# Designing a minibinder for epididymal-specific lipocalin-12

The target is epididymal-specific lipocalin-12.

Target sequence: MRLLCGLWLWLSLLKVLQAQTPTPLPLPPPMQSFQGNQFQGEWFVLGLAGNSFRPEHRALLNAFTATFELSDDGRFEVWNAMTRGQHCDTWSYVLIPAAQPGQFTVDHGVEPGADREETRVVDSDYTQFALMLSRRHTSRLAVLRISLLGRSWLLPPGTLDQFICLGRAQGLSDDNIVFPDVTGWSPQASVC

Starting binder: SDDDFYDFMREFFGSKPSRSSSRRSSSSIESLKEFFEEAREFAKNGDDDSFEYLMKYYRRFNA

A model of the two together, with the target as the first chain:
Amino acid sequence: MRLLCGLWLWLSLLKVLQAQTPTPLPLPPPMQSFQGNQFQGEWFVLGLAGNSFRPEHRALLNAFTATFELSDDGRFEVWNAMTRGQHCDTWSYVLIPAAQPGQFTVDHGVEPGADREETRVVDSDYTQFALMLSRRHTSRLAVLRISLLGRSWLLPPGTLDQFICLGRAQGLSDDNIVFPDVTGWSPQASVC
Amino acid sequence: SDDDFYDFMREFFGSKPSRSSSRRSSSSIESLKEFFEEAREFAKNGDDDSFEYLMKYYRRFNA
Repeated sequence: MRLLCGLWLWLSLLKVLQAQTPTPLPLPPPMQSFQGNQFQGEWFVLGLAGNSFRPEHRALLNAFTATFELSDDGRFEVWNAMTRGQHCDTWSYVLIPAAQPGQFTVDHGVEPGADREETRVVDSDYTQFALMLSRRHTSRLAVLRISLLGRSWLLPPGTLDQFICLGRAQGLSDDNIVFPDVTGWSPQASVC
Repeated sequence: SDDDFYDFMREFFGSKPSRSSSRRSSSSIESLKEFFEEAREFAKNGDDDSFEYLMKYYRRFNA
């Protein structure tokens, strides 16, 4: 009787440890002690990873800026700008503080109720790099996005490995990782 | 095509890009121009450790 109960408990534990549960992979927590005032300003997006990114999407992506401005109520206004040949494309959104410092919900504006999006700052030294993770629920699926941000080309040693490791911890493969081309682009005009 | 770009941005960023100009977008584009010009200079000279660190991974993942 005791042996059968112990075996049942052991088999149940093994099933939990080995089971392919349908639950989503857990998101990494936001960084501790997030300082919004230090996160402000301009960042360059140097790396992207996501469950829907594919190698054929590389031709659509250049490095772009994301500029963060902190409001008195703790929200961020975020402006993004990308040059594409002779064209400039911009988009913006608002980060609304969520349950933990460094965690936000995302308001994209005039399409209320279409998607639910959360973003978090996973790690940053504020002066060289940031790692952000976003998850957006559409009606059918969750779109995961990991961003490597840099103030410049000066990334601390190991930062790129940290970015790739974060992607792998989320179940991403190398085909889901994109480093936008930063050497071949030259805007021809000040059209923007 | 531009339609492909806008479809991509909507699907992966949840965003609808615009070509409208503003003072803030002009400043950001100037920063990007300087950033890309700096990258081209590093690529020609091959002597910046941080740039070569990034390009090592770029070549590995974009090959």

Nothing was measured in the lab: every structure and outcome here is a computer prediction.

1. Arg10→Leu + Phe35→Trp was predicted to make the binder far inferior to the starting design. Leu10 kept the backbone hydrogen bond to the target's Arg136. In the second helix, Phe35 had nestled among the target's Phe44, Leu46, Ser152, Trp153 and Val182, and the bulkier Trp lost Leu46 and Val182, suggesting a poorer fit. The starting design remained the current lead.

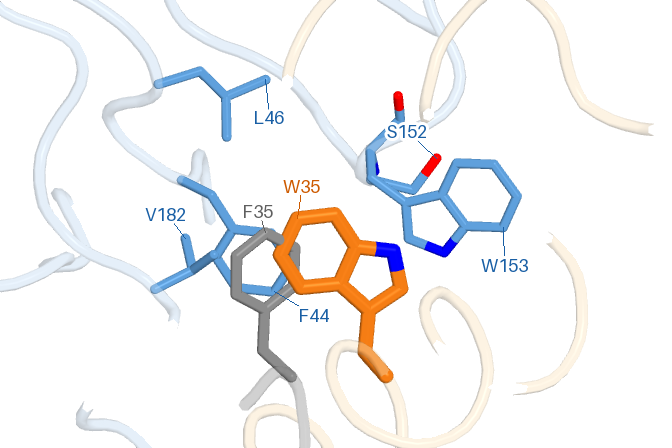
Phe35→Trp near the target's Phe44, Leu46 and Trp153, with the old side chain gray, the new one orange and target residues blue. Each close-up shows one of several predicted models, with close polar atoms joined by dashes; a bond that most other predictions lack is treated as absent in the text.

2. Against the current lead, the Ala43→Leu + Leu54→Tyr mutant won on predicted affinity. Position 43 only brushed the target either way. In the third helix, Leu54 had rested on the target's Leu160, whereas Tyr reached Leu46, Trp153, Phe179 and Val182 and hydrogen-bonded to the backbone of Leu46 and Pro180. A greasy ring with a polar tip plausibly suits that site, though Tyr54 was not tested alone. Both substitutions were carried forward.

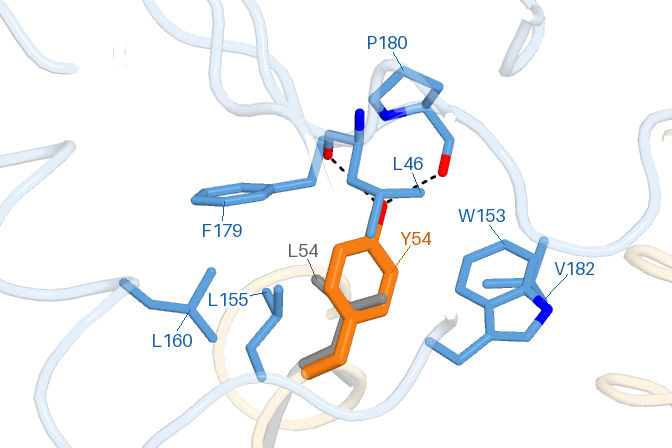
Leu54→Tyr among the target's Leu46, Trp153, Phe179 and Pro180.

3. Under Ser31→Leu + Arg60→Asp, modelled affinity moved sharply downward. Ser31, in the second helix, had hydrogen-bonded to the target's Glu42, which a leucine side chain cannot do. In the third helix, Asp60 removed a possible repulsion from the target's Arg168 but also gave up a salt bridge to Asp174. Either loss could have mattered.

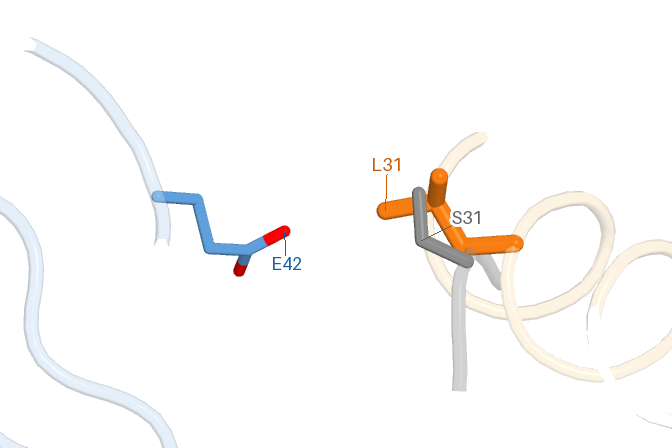
Ser31→Leu beside the target's Glu42, with the old binder laid onto the new pose.

4. Glu37→His + Glu38→Pro + Tyr54→Asp is worth a look, because it severely impaired predicted binding. Position 37 had no lasting contact either way, and Pro38 still met the target's Trp153, although proline tends to disrupt helices. Asp54 lost the tyrosine's hydrogen bonds and merely grazed the target's Leu155 and Leu160. A short, charged side chain probably suits this hydrophobic site poorly.

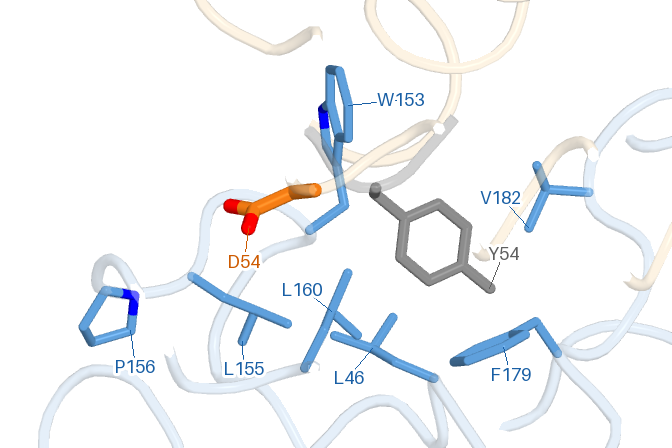
Tyr54→Asp near the target's Leu46, Trp153, Leu155 and Leu160.

5. For Glu11→Gln + Gly14→Arg + Phe51→Trp, computed affinity fell relative to the current lead. Gln11 and Trp51 kept their predecessors' contacts, and Arg14, in the loop after the first helix, added a salt bridge to the target's Asp115. Nearby, however, the binder's Phe12 slipped off the target's Leu48 and Ala49. Replacing a flexible glycine may have disturbed this stretch.

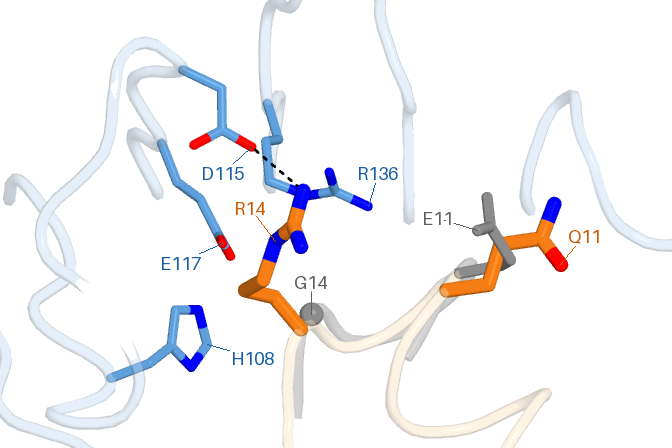
Gly14→Arg and Glu11→Gln near the target's His108, Asp115 and Arg136.

6. Here Phe5→Gln + Arg19→Lys + Tyr58→Ile lowered predicted binding. In the first helix, Gln5 hydrogen-bonded to the target's Asp89 but lost the ring's contact with Met82 and Arg84. Lys19 let go of the target's His87. Ile58 only skimmed the target's Phe179 and Pro180, where tyrosine had lain closely, and lost the hydrogen bond to Asp181. Reduced packing is a reasonable explanation.

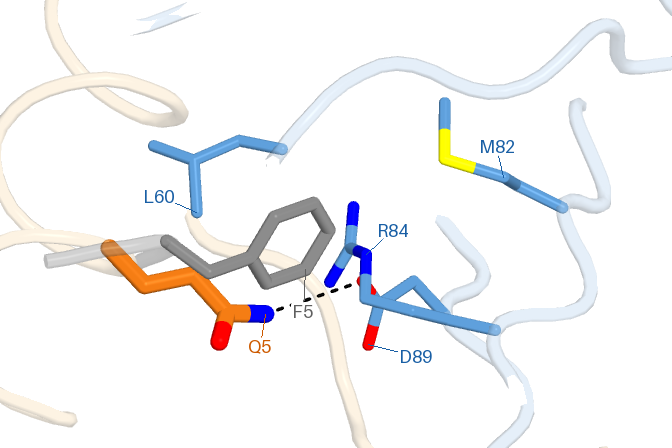
Phe5→Gln beside the target's Leu60, Met82, Arg84 and Asp89.

7. In terms of binding the target, Ser1→Thr + Leu32→Met + Lys33→Arg was predicted to be far inferior to the current lead. Position 1 stayed peripheral, and Arg33 loosened a contact with the target's Trp185. Leu32, in the second helix, had fitted against the target's Phe44, Phe64, Thr65 and Met82, but Met retained only Thr65. Leucine's branched shape may matter as much as its greasiness.

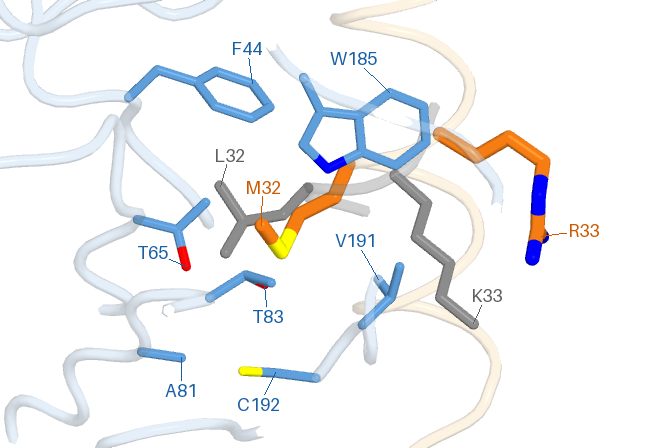
Leu32→Met and Lys33→Arg near the target's Phe44, Thr65 and Trp185.

8. Against the current lead, Phe12→Trp + Ser15→Gln + Ser28→His lost heavily on modelled affinity. Gln15 gained a hydrogen bond to the target's His108, and His28 gained bonds to Thr65 and Ala81. Trp12, in the first helix, kept most of phenylalanine's neighbours but lost the target's Leu48, while the binder's Arg24 lost its salt bridge to the target's Glu77. These changes do not clearly explain so large a drop.

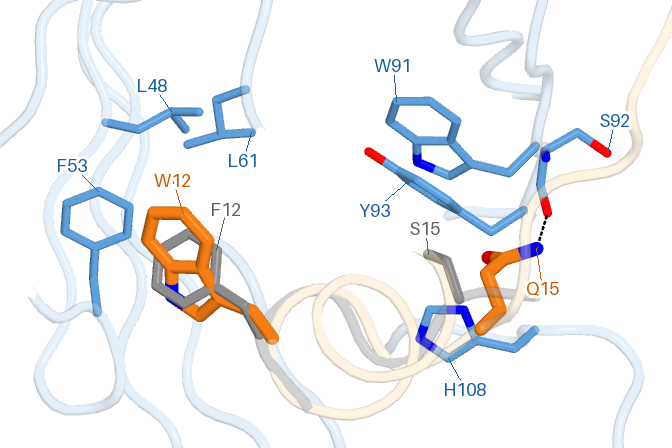
Phe12→Trp and Ser15→Gln near the target's Leu48, Phe53, Trp91 and His108.

9. Under Phe12→Leu + Phe13→Glu + Leu32→Glu, predicted affinity moved steeply downward. Leu12 lost the target's Leu48, Ala49 and Gly50. Glu13 formed a salt bridge with the target's Arg145 but abandoned Leu48, Leu61 and Phe64, while Glu32 found no stable partner. The binder's pose shifted, probably because charges had replaced hydrophobic anchors.

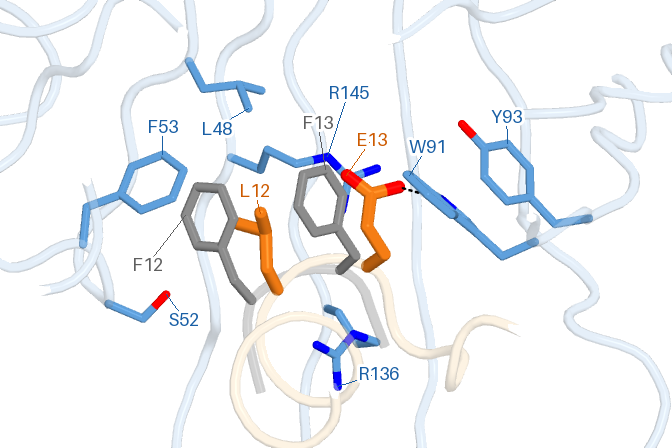
Phe12→Leu and Phe13→Glu near the target's Leu48, Phe53, Trp91 and Arg145.

10. Leu32→Phe + Glu38→Pro + Tyr57→Phe merits attention, because it greatly impaired computed binding. Phe32 left the target's Phe44, Phe64 and Met82 for Trp185 and Cys192, so, like Met and Glu, it missed most of leucine's site. In the third helix, Phe57 kept its packing but lacked the hydroxyl that had bonded to the target's Asp161. Pro38 again met the target's Trp153 but may have strained its own helix.

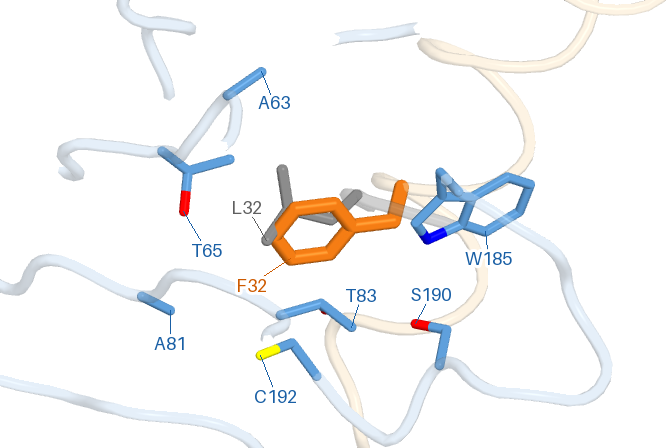
Leu32→Phe near the target's Thr65, Trp185 and Cys192.

11. For Phe12→Gln + Ser18→Tyr + Tyr57→Leu, expected affinity fell below that of the current lead. Tyr18 preserved the loop's backbone pairing with the target's Thr90, while Leu57 lost the bond to Asp161. Gln12 lost the target's Leu48, as Trp and Leu had, along with Ala49 and Gly50. Phenylalanine seems to fit there best, although each alternative came with other substitutions.

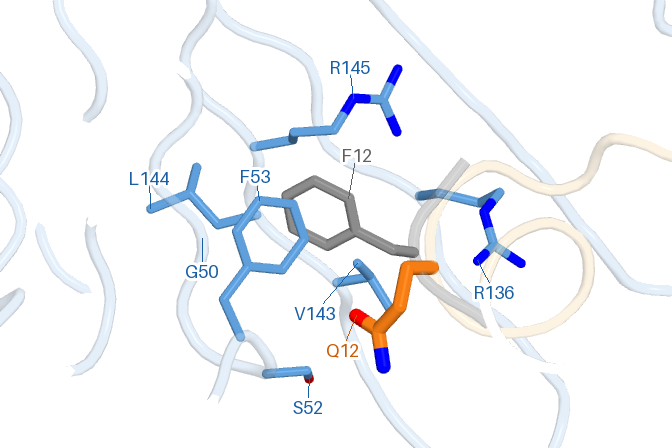
Phe12→Gln beside the target's Gly50, Ser52, Phe53 and Arg145.

12. Here Glu11→Arg + Pro17→Tyr + Arg40→Leu lowered predicted binding drastically. Previously, Glu11's backbone had bonded to the target's Arg136, Pro17 had leaned on Trp91, and Arg40 had held Trp185. The mutant could not be placed reliably on the target, so its contacts offer no explanation.

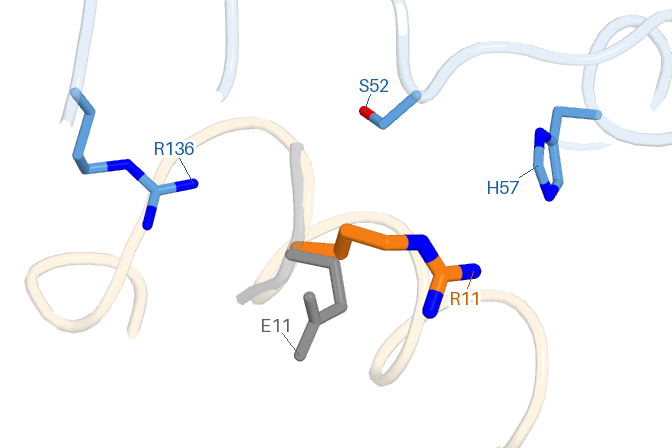
Glu11→Arg near the target's Ser52, His57 and Arg136.

13. Ser18→Arg + Ser20→Gly + Ile29→Phe was predicted to make the binder superior to the current lead. Arg18 kept the backbone pairing with the target's Thr90, and Gly20 added one with Cys88, perhaps helped by glycine's flexibility. In the second helix, Phe29 retained isoleucine's contacts with the target's Thr83, Cys88 and Cys192, lost Val191, and gained Ala81, Met82 and Thr90. The broad ring may cover these strands better, but its share of the gain is unknown. All three substitutions joined the current lead.

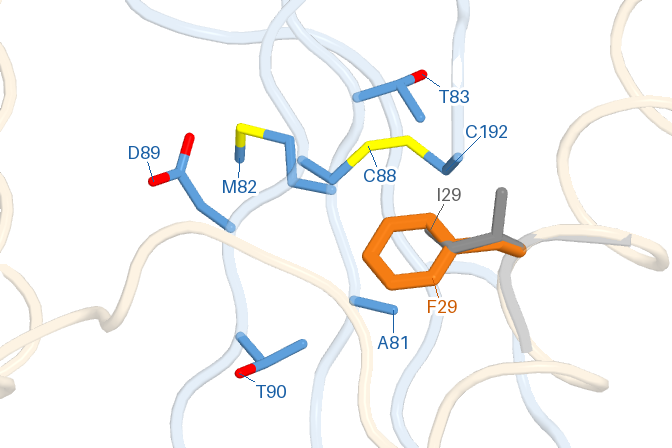
Ile29→Phe against the target's Ala81, Met82, Thr83, Cys88 and Thr90.

14. Against this new lead, Phe5→Tyr + Ser31→Pro + Leu43→Met lost badly on predicted affinity. Tyr5 kept its packing and gained a hydrogen bond to the target's Asp89, but the binder's Tyr6 lost its own. Met43 settled against the target's Thr183. Pro31, like Leu31, gave up the bond to the target's Glu42 and may also have distorted the helix, where the binder's Arg24 lost its salt bridges to the target's Glu69 and Glu77.

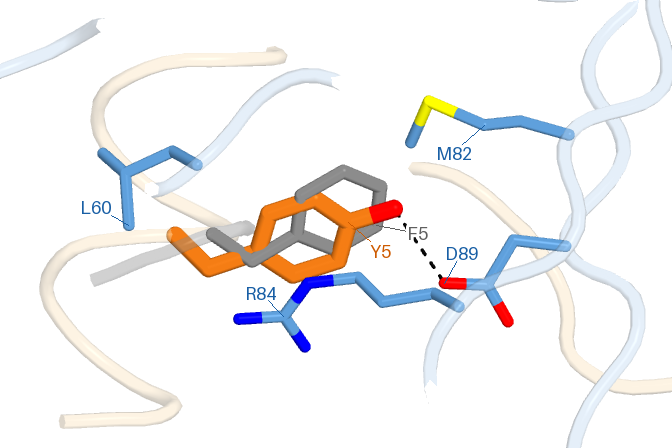
Phe5→Tyr beside the target's Leu60, Met82, Arg84 and Asp89.

15. Under Ser25→Leu + Glu30→Asp + Tyr58→Phe, modelled affinity hardly moved. Leu25 made firmer contact with the target's Trp79 and Thr90, and position 30 stayed uninvolved. Phe58 lost the hydrogen bond to the target's Asp181 but, unlike Ile58, remained snug against Phe179 and Pro180. The ring may matter more than the hydroxyl, unless Leu25 compensated. The current lead was kept.

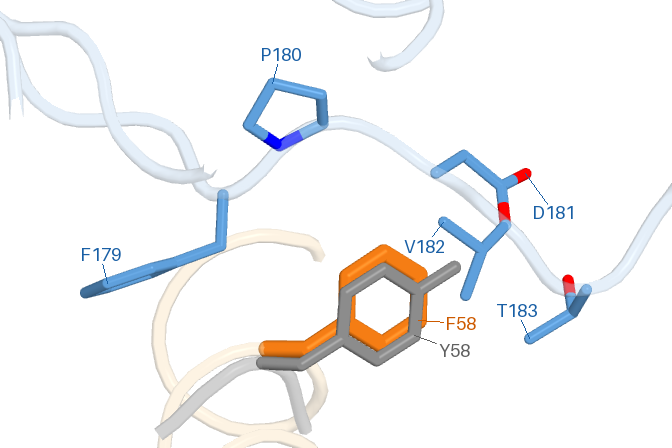
Tyr58→Phe along the target's Phe179, Pro180 and Asp181.

16. Glu11→Leu + Phe35→Ile is worth a look, because it strongly impaired predicted binding. Leu11 touched the target's Ser52 but forfeited the salt bridge Glu11 made with Arg140 in the current lead. Ile35 lost a backbone hydrogen bond to the target's Trp153 and, like Trp35, its contact with Leu46. That site appears to suit phenylalanine's shape, though neither replacement was tested alone.

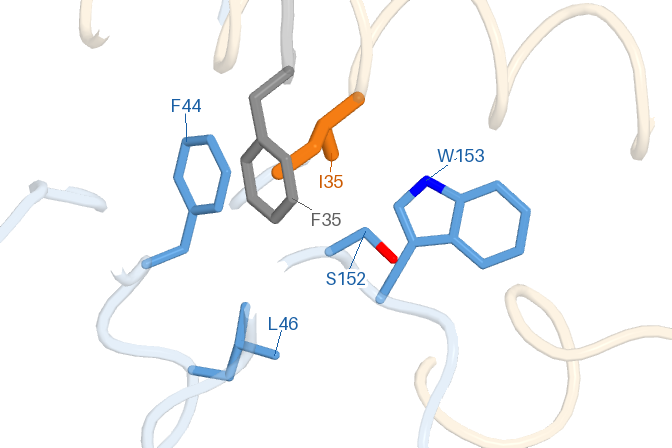
Phe35→Ile among the target's Phe44, Leu46, Ser152 and Trp153.

The best design was mutant 13, combining Ser18→Arg + Ser20→Gly + Ile29→Phe with Ala43→Leu + Leu54→Tyr. It was predicted to bind far better than the starting design, and its interface was modelled with confidence.

Final binder: SDDDFYDFMREFFGSKPRRGSSRRSSSSFESLKEFFEEAREFLKNGDDDSFEYYMKYYRRFNA

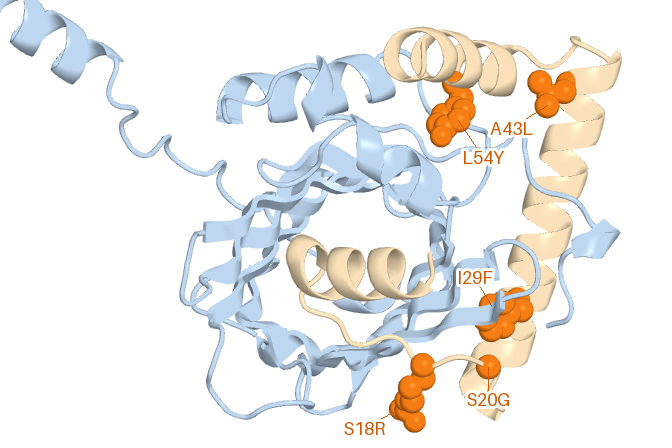
The final complex, with the target pale blue, the binder pale orange and side chains that differ from the start as orange spheres.

What does this target want? Since substitutions always came in groups, advice on single positions is inference. The predictions favor closely fitted hydrophobic side chains on all three binder helices. In the first, that means Phe5 by the target's Met82, and Phe12 and Phe13 by Leu48. In the second, it means Phe29 across the target's Ala81 to Thr83, Leu32 by Phe44 and Phe64, and Phe35 by Leu46 and Trp153. In the third, it means Tyr54 bonding to the backbone of the target's Leu46 and Pro180, Tyr57 bonding to Asp161, and an aromatic ring at 58.

Around these anchors, the predictions favor backbone pairing from binder positions 18 and 20 to the target's Thr90 and Cys88, and keeping Ser31 by the target's Glu42 and Glu11 by Arg140. They argue against acidic side chains at binder positions 13, 32 and 54, prolines in the second helix, and resizing Phe12, Leu32 or Phe35, even when the mutant picks up hydrogen bonds elsewhere.